The antibody covered a mostly helical patch on its target, a Toprim domain-containing protein from unclassified Candidatus Bathyarchaeota, where charged side chains lay among aromatic and aliphatic ones. All structures and outcomes here were computed, and none was confirmed by experiment.

Target sequence: MPSIYLNRLSKEERRKLEIYRDLESLAYEMNLTLDAVIVEGSHDKATLKSLGFKIPILQVSCGRTFNQIVDDMVEKFKKVAILTDFDEEGERISRKLTELMERGGVKVDSFYRNSFKKLMKEAGLTTLESIYTLKQELFSRT

Starting antibody Fv: VH: QVQLKESGPGLVAPSQSLSITCTVSGLFGTPIVFNWVRQPPGKGLEWLGMIGNTGNPHYNSTLKSRLSISKDNSKSQIFLKMNSLQTIDDARYYCVRIELDGGPVLYWGQGTLVTVSA VL: QAVVTQESALTTSPGETVTLTCRSSTGAVANGKLVNWVQEKPDHLFTGLIGAISNREPGVPARFSGSLIGDKAALTITGAQTEDEAIYFCALYYNGLDVFGGGTKLTVL

Co-folded model of the target and the binder:
Amino acid sequence: MPSIYLNRLSKEERRKLEIYRDLESLAYEMNLTLDAVIVEGSHDKATLKSLGFKIPILQVSCGRTFNQIVDDMVEKFKKVAILTDFDEEGERISRKLTELMERGGVKVDSFYRNSFKKLMKEAGLTTLESIYTLKQELFSRT
Amino acid sequence: QVQLKESGPGLVAPSQSLSITCTVSGLFGTPIVFNWVRQPPGKGLEWLGMIGNTGNPHYNSTLKSRLSISKDNSKSQIFLKMNSLQTIDDARYYCVRIELDGGPVLYWGQGTLVTVSA
Amino acid sequence: QAVVTQESALTTSPGETVTLTCRSSTGAVANGKLVNWVQEKPDHLFTGLIGAISNREPGVPARFSGSLIGDKAALTITGAQTEDEAIYFCALYYNGLDVFGGGTKLTVL
Repeated sequence: MPSIYLNRLSKEERRKLEIYRDLESLAYEMNLTLDAVIVEGSHDKATLKSLGFKIPILQVSCGRTFNQIVDDMVEKFKKVAILTDFDEEGERISRKLTELMERGGVKVDSFYRNSFKKLMKEAGLTTLESIYTLKQELFSRT
Repeated sequence: QVQLKESGPGLVAPSQSLSITCTVSGLFGTPIVFNWVRQPPGKGLEWLGMIGNTGNPHYNSTLKSRLSISKDNSKSQIFLKMNSLQTIDDARYYCVRIELDGGPVLYWGQGTLVTVSA
Repeated sequence: QAVVTQESALTTSPGETVTLTCRSSTGAVANGKLVNWVQEKPDHLFTGLIGAISNREPGVPARFSGSLIGDKAALTITGAQTEDEAIYFCALYYNGLDVFGGGTKLTVL
């Protein structure tokens, strides 16, 4: 896979590669510690799958209200994380879903959202789907 | 080739602390997830904890109060510390490297024997 | 607290197919949790076999396969060989915890 190109990477490219590998490691940890993760849309779901997520990935933009999404999750899951985008709208969605889920008895983890936010900021990214763009930048070179 | 070598004290007095170092060679230049696992004599395997690329450790909940896992990426070393050892902690302790590309692939060290005795 | 249950011992013969199972007390394995299979040979030689339920690790013979059967994870050895005599552990990941089964001693006679 991608390690063949390490010696040819610039300092900036090496830094971005390390960030991407840290995101993969967080995905592995989340597979171990969480029951599900919530994203905004289908591109975000595909991006997380490409990062190695194996737990259920639920979409906010699926034609259901937040209350309907939360009602389904209360029956199935005890601990989740919310990985909506790190822009103003994504943060608002995260806060609202957190409120509703905790009221319904689902624990919402903030550590992984904050960890993703920090790493993505270091890579200059704010939307979750842009992780896929970073992957293509790092691993599509020939 | 990926190689892992655990280095520990061998013998530990009761109530003392255990420190084990896992030295990793043959890295492909990517950060990796590591587990610590132990096997008491004549028994099965017990997962102790793990540490990810970002240095965030996770612990077996029954042992969490006695465990500390950390790493030093510049030395390619992973550390296990366990406090308040008793004879029930007799085991062979393993460092397990997990590579994430293409699904998890586990590489096991040879393990280091730890015996708790006066 | 999750309990992971495996057969304590199984006996097979060279050329036969044998299936080892791995069950969790907390629910079906199919809910997206990771499953790994590991082989232990004398003296304390551990070799990873299967990751993520069915992904055969590099260098593992094709006779080893992983799958789900009902609520359980399974390791199948198709055409067992005498060198497959070993102890086989499964590991299931729950709530920040990797839980090993008790191990299955496979005897090949």

Numbering runs sequentially along each chain. HC and LC mark the binder's heavy and light chains, and residues without either label belong to the target. Initially, HC CDR1 and CDR3 met the helix around Arg21, Glu24 and Tyr28, HC CDR2 surrounded Glu29, and LC CDR3 held Leu32.

In the first round, the HC D101K + LC D98G variant showed better predicted binding. HC Asp101 had formed a salt bridge with Arg21 but also sat near the like-charged Glu24. The lysine made no lasting contact, nor did either residue at LC 98. Relief of repulsion may have helped, though the two changes were not tested separately. Both were kept.

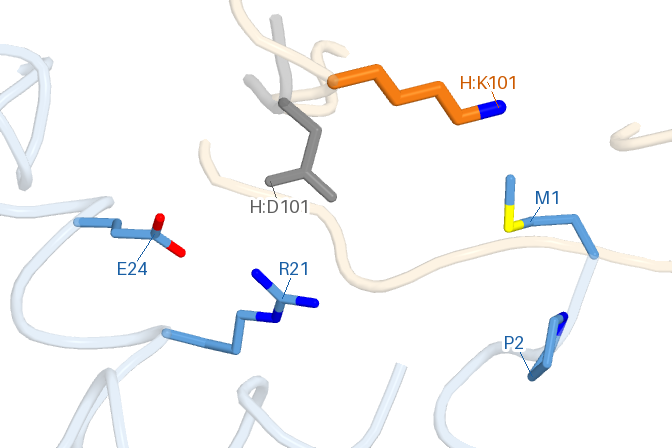
HC D101K near Arg21 and Glu24, with the old side chain gray, the new one orange and target residues blue. These views use one predicted model apiece and draw its polar contacts as dashes; only those that persist from model to model count as bonds in the text.

For HC N56R, the predicted outlook was positive, and the change was carried forward. In CDR2, the asparagine had hydrogen-bonded to Glu29 and rested against Phe111. Arginine kept the Phe111 contact and reached Asp109, while HC Thr54 picked up a bond to Glu29. The new salt bridge apparently outweighed the nearby positive charge of Lys79.

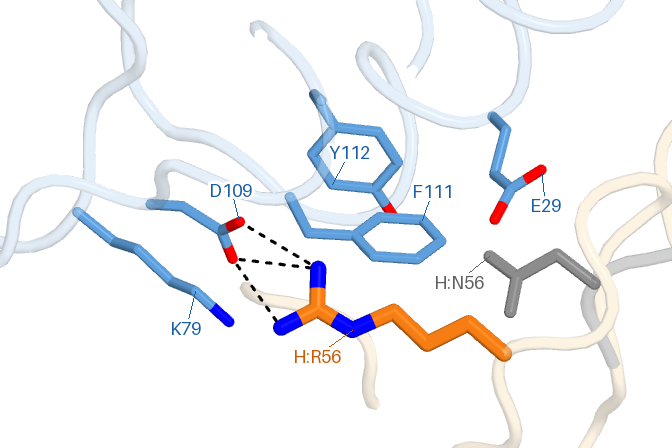
HC N56R with Glu29, Lys79, Asp109 and Phe111.

Next came HC I32E + N53R + L100K, and relative to the best design so far, predicted binding deteriorated sharply. HC Arg53 gained a salt bridge to Asp22, replacing a backbone hydrogen bond to Glu29. However, HC Ile32 and HC Leu100 had both packed against Tyr28, and their charged replacements made little or no contact. Losing nonpolar cover on that ring plausibly cost more than the bridge returned.

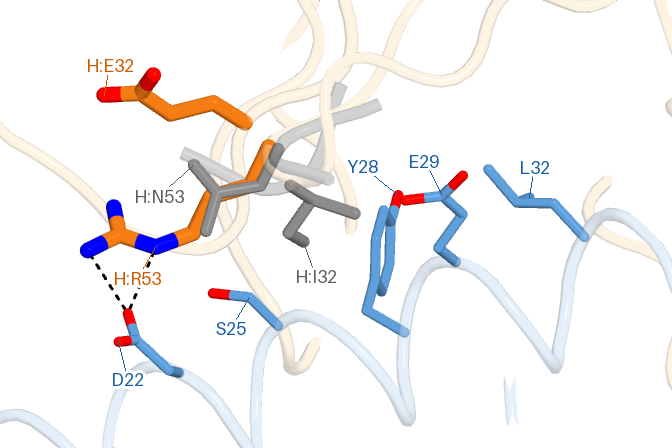
HC N53R and HC I32E with Asp22, Ser25, Tyr28 and Glu29.

Carrying HC R56S + LC G32D, the binder was predicted to engage the target far less readily. Serine hydrogen-bonded to Lys79 but gave up Asp109 and Phe111, and the pose shifted. The aspartate in LC CDR1 only brushed Lys54, so the lost arginine contacts seemed the likelier cause.

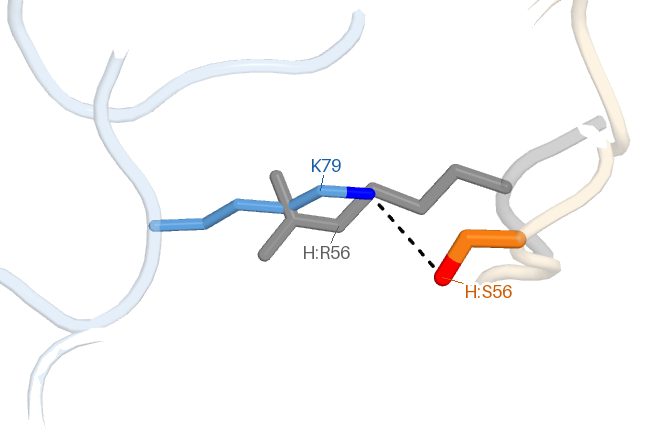
HC R56S near Lys79, with the old binder overlaid on the new pose.

The HC I32S + V33A variant was modelled as a worse binder than the best design so far. These CDR1 residues had lain against Tyr28 and Leu32, respectively. Serine lost its contact and alanine scarcely reached Leu32, suggesting that the smaller side chains left this hydrophobic stretch poorly covered.

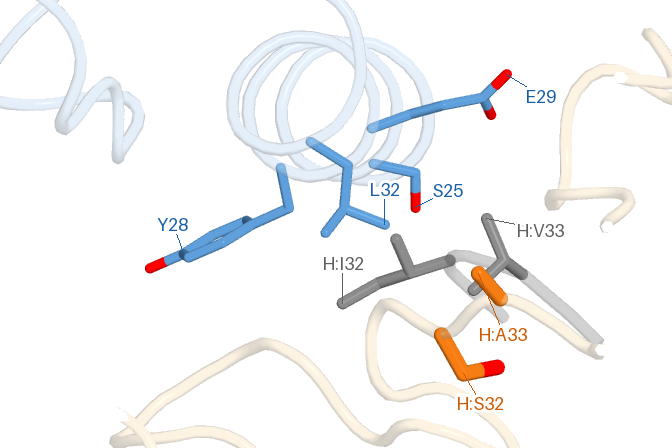
HC I32S + V33A beside Tyr28 and Leu32.

With HC P31G + LC Y94E, the binder was expected to bind much less tightly. HC Pro31 had made a backbone hydrogen bond to Ser25, whereas glycine merely skimmed the helix. Glutamate lost the tyrosine's faint contact with Leu32, and the pose moved. Swapping rigid proline for flexible glycine may have loosened HC CDR1.

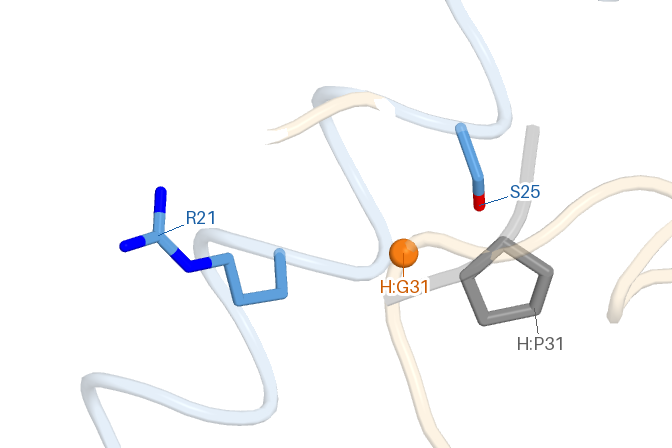
HC P31G near Arg21 and Ser25, with the old binder overlaid on the new pose.

The HC P31D variant showed poorer predicted binding. Aspartate settled against Tyr28, and the backbone bond to Ser25 passed to HC Thr30, but HC Ile32 lost Tyr28 and HC Leu100 lost Glu24. As with glycine, the result suggested that proline helped position its neighbors.

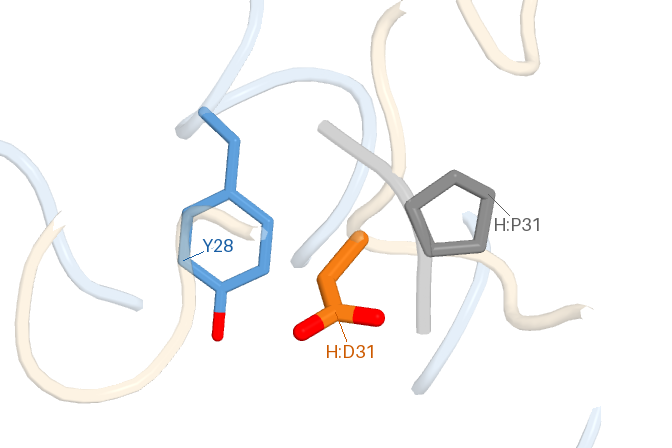
HC P31D beside Tyr28, with the old binder overlaid on the new pose.

The computed outlook for HC R56F + LC L34F was strongly negative. HC Phe56 still lay against Phe111 but could not pair with Asp109. LC Phe34 added Tyr28, Asn31 and Lys54 to the leucine's contact with Leu32. Broader packing apparently failed to replace the salt bridge, although the larger LC side chain may have had its own cost.

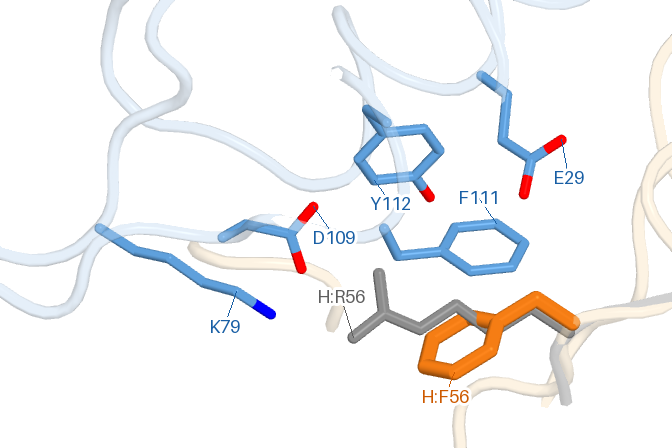
HC R56F with Lys79, Asp109 and Phe111.

After HC G52R, predicted binding fell steeply. The CDR2 glycine had only grazed Glu29, and with arginine there was no reliable pose from which to read contacts. So long a side chain may not have fitted, despite its complementary charge.

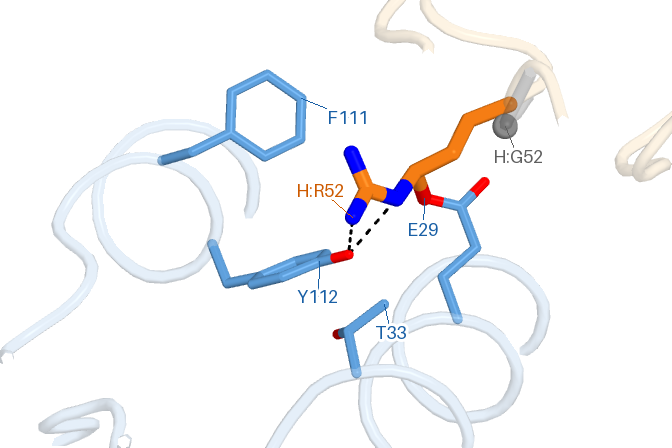
HC G52R with Glu29, Thr33, Phe111 and Tyr112.

Given HC I32N + V33R + N53R, the binder was expected to recognize the target far less readily. The original residues had packed against Tyr28 and Leu32 and made a backbone bond to Glu29. The new pose was too uncertain to interpret, though polar replacements would plausibly suit the two hydrophobic contacts poorly.

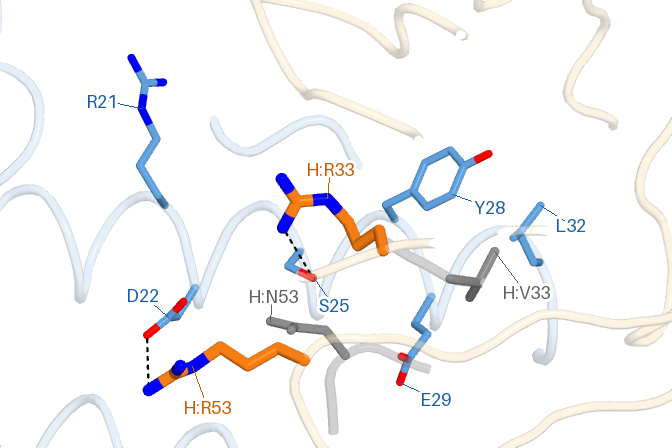
HC N53R and HC V33R with Asp22, Tyr28, Glu29 and Leu32.

The HC G52T + H58F + LC N95R variant was predicted to be a better binder than the best design so far, and replaced it. HC Thr52, much more compact than the earlier arginine, packed against Glu29 and hydrogen-bonded to it. HC Phe58 kept the histidine's contact with Thr33. In LC CDR3, where asparagine had made only glancing contacts, arginine formed a salt bridge with Asp35 and lay along Lys78 and Lys79. Meanwhile, HC Pro31 took over from HC Ile32 against Tyr28. The new polar pairings probably helped, but no one change could be credited.

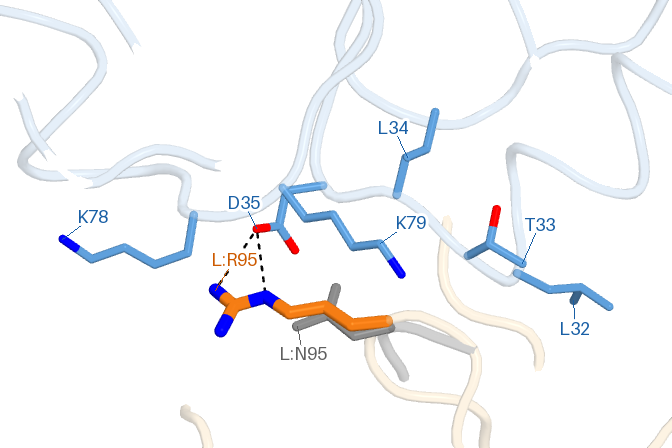
LC N95R with Asp35, Lys78 and Lys79.

With HC R56M + F58L + LC G32I, much weaker binding was expected. By now HC Arg56 had been engaging Tyr112 as well as Asp109 and Phe111. Methionine lost all three and met Lys118 in a different pose, while HC Leu58 left Thr33 and LC Ile32 found no stable partner. The CDR2 contacts had probably helped fix the antibody's orientation.

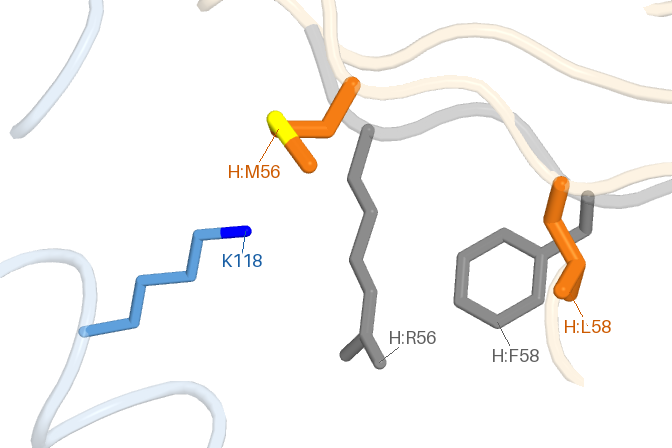
HC R56M + F58L near Lys118, with the old binder overlaid on the new pose.

The HC T54N + R56H + LC G96D variant showed far poorer predicted binding, with a shifted pose. HC Asn54 and HC His56 both hydrogen-bonded to Glu29, but the former lost threonine's packing on Leu26 and the latter, though still touching Phe111, lost Asp109 and Tyr112. LC Asp96 lacked the glycine's backbone-to-backbone bond with Leu32. Any of these losses could have contributed.

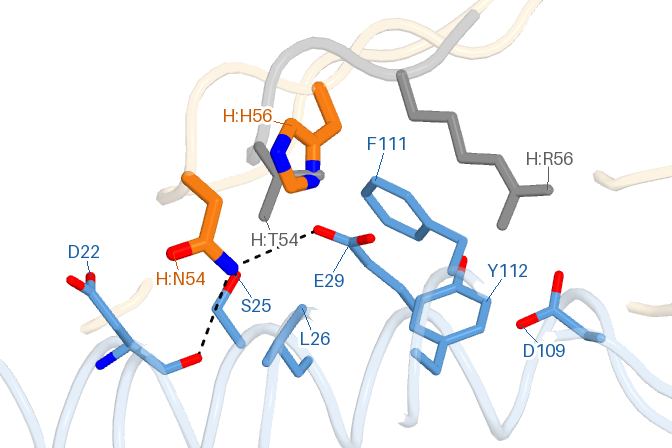
HC R56H and HC T54N with Ser25, Leu26, Glu29, Asp109 and Phe111.

For HC V33Y + LC L34S, the predicted outlook was negative. Both original residues had packed against Leu32. Tyrosine instead lay on Glu29 and hydrogen-bonded to the Ser25 backbone, while serine hardly reached Leu32. The added bond seemingly did not compensate for uncovering the leucine.

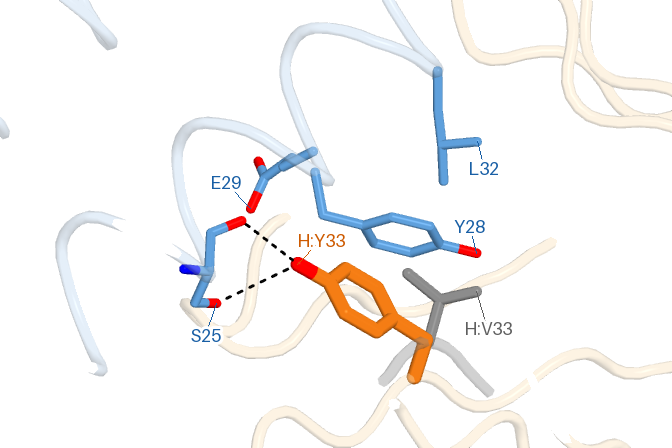
HC V33Y with Ser25, Glu29 and Leu32.

The best design overall combined HC G52T + N56R + H58F + D101K with LC N95R + D98G. It was predicted to bind far better than the start, through a confidently modelled interface in which HC Lys101 now formed a salt bridge with Glu24.

Final sequence: VH: QVQLKESGPGLVAPSQSLSITCTVSGLFGTPIVFNWVRQPPGKGLEWLGMITNTGRPFYNSTLKSRLSISKDNSKSQIFLKMNSLQTIDDARYYCVRIELKGGPVLYWGQGTLVTVSA VL: QAVVTQESALTTSPGETVTLTCRSSTGAVANGKLVNWVQEKPDHLFTGLIGAISNREPGVPARFSGSLIGDKAALTITGAQTEDEAIYFCALYYRGLGVFGGGTKLTVL

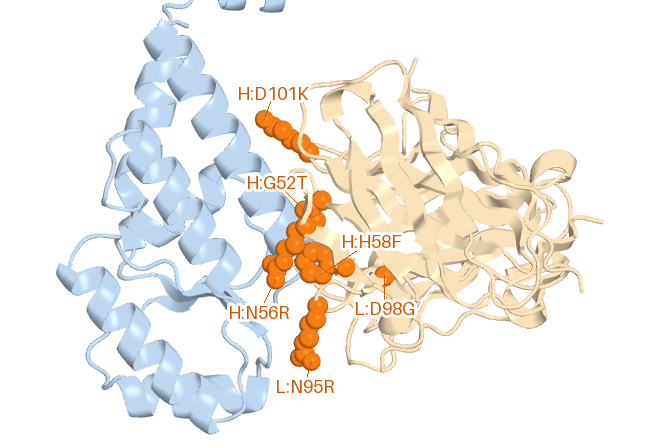
The final complex, with the target pale blue, the binder pale orange and side chains that differ from the start as orange spheres.

For this target, the predictions favored a nonpolar center flanked by positive charges. Tyr28 and Leu32 were best covered by proline at HC 31, valine at HC 33, leucine at HC 100 and LC 34, and tyrosine at LC 93, with LC Gly96 bonding to the Leu32 backbone. Compact threonines at HC 52 and 54 supplied hydrogen bonds to Glu29, and an aromatic ring at HC 58 covered Thr33. Around these, HC Arg56 paired with Asp109, LC Arg95 with Asp35, and HC Lys101 with Glu24. Of those three, only the first was tested alone, and every variant replacing it fared far worse, albeit alongside other changes.

The predictions disfavored arginine at HC 52, loss of the HC 31 proline, and combinations that put small or polar side chains in place of those covering Tyr28 and Leu32. Added charge looked useful where it could reach an acidic partner without disturbing that packing.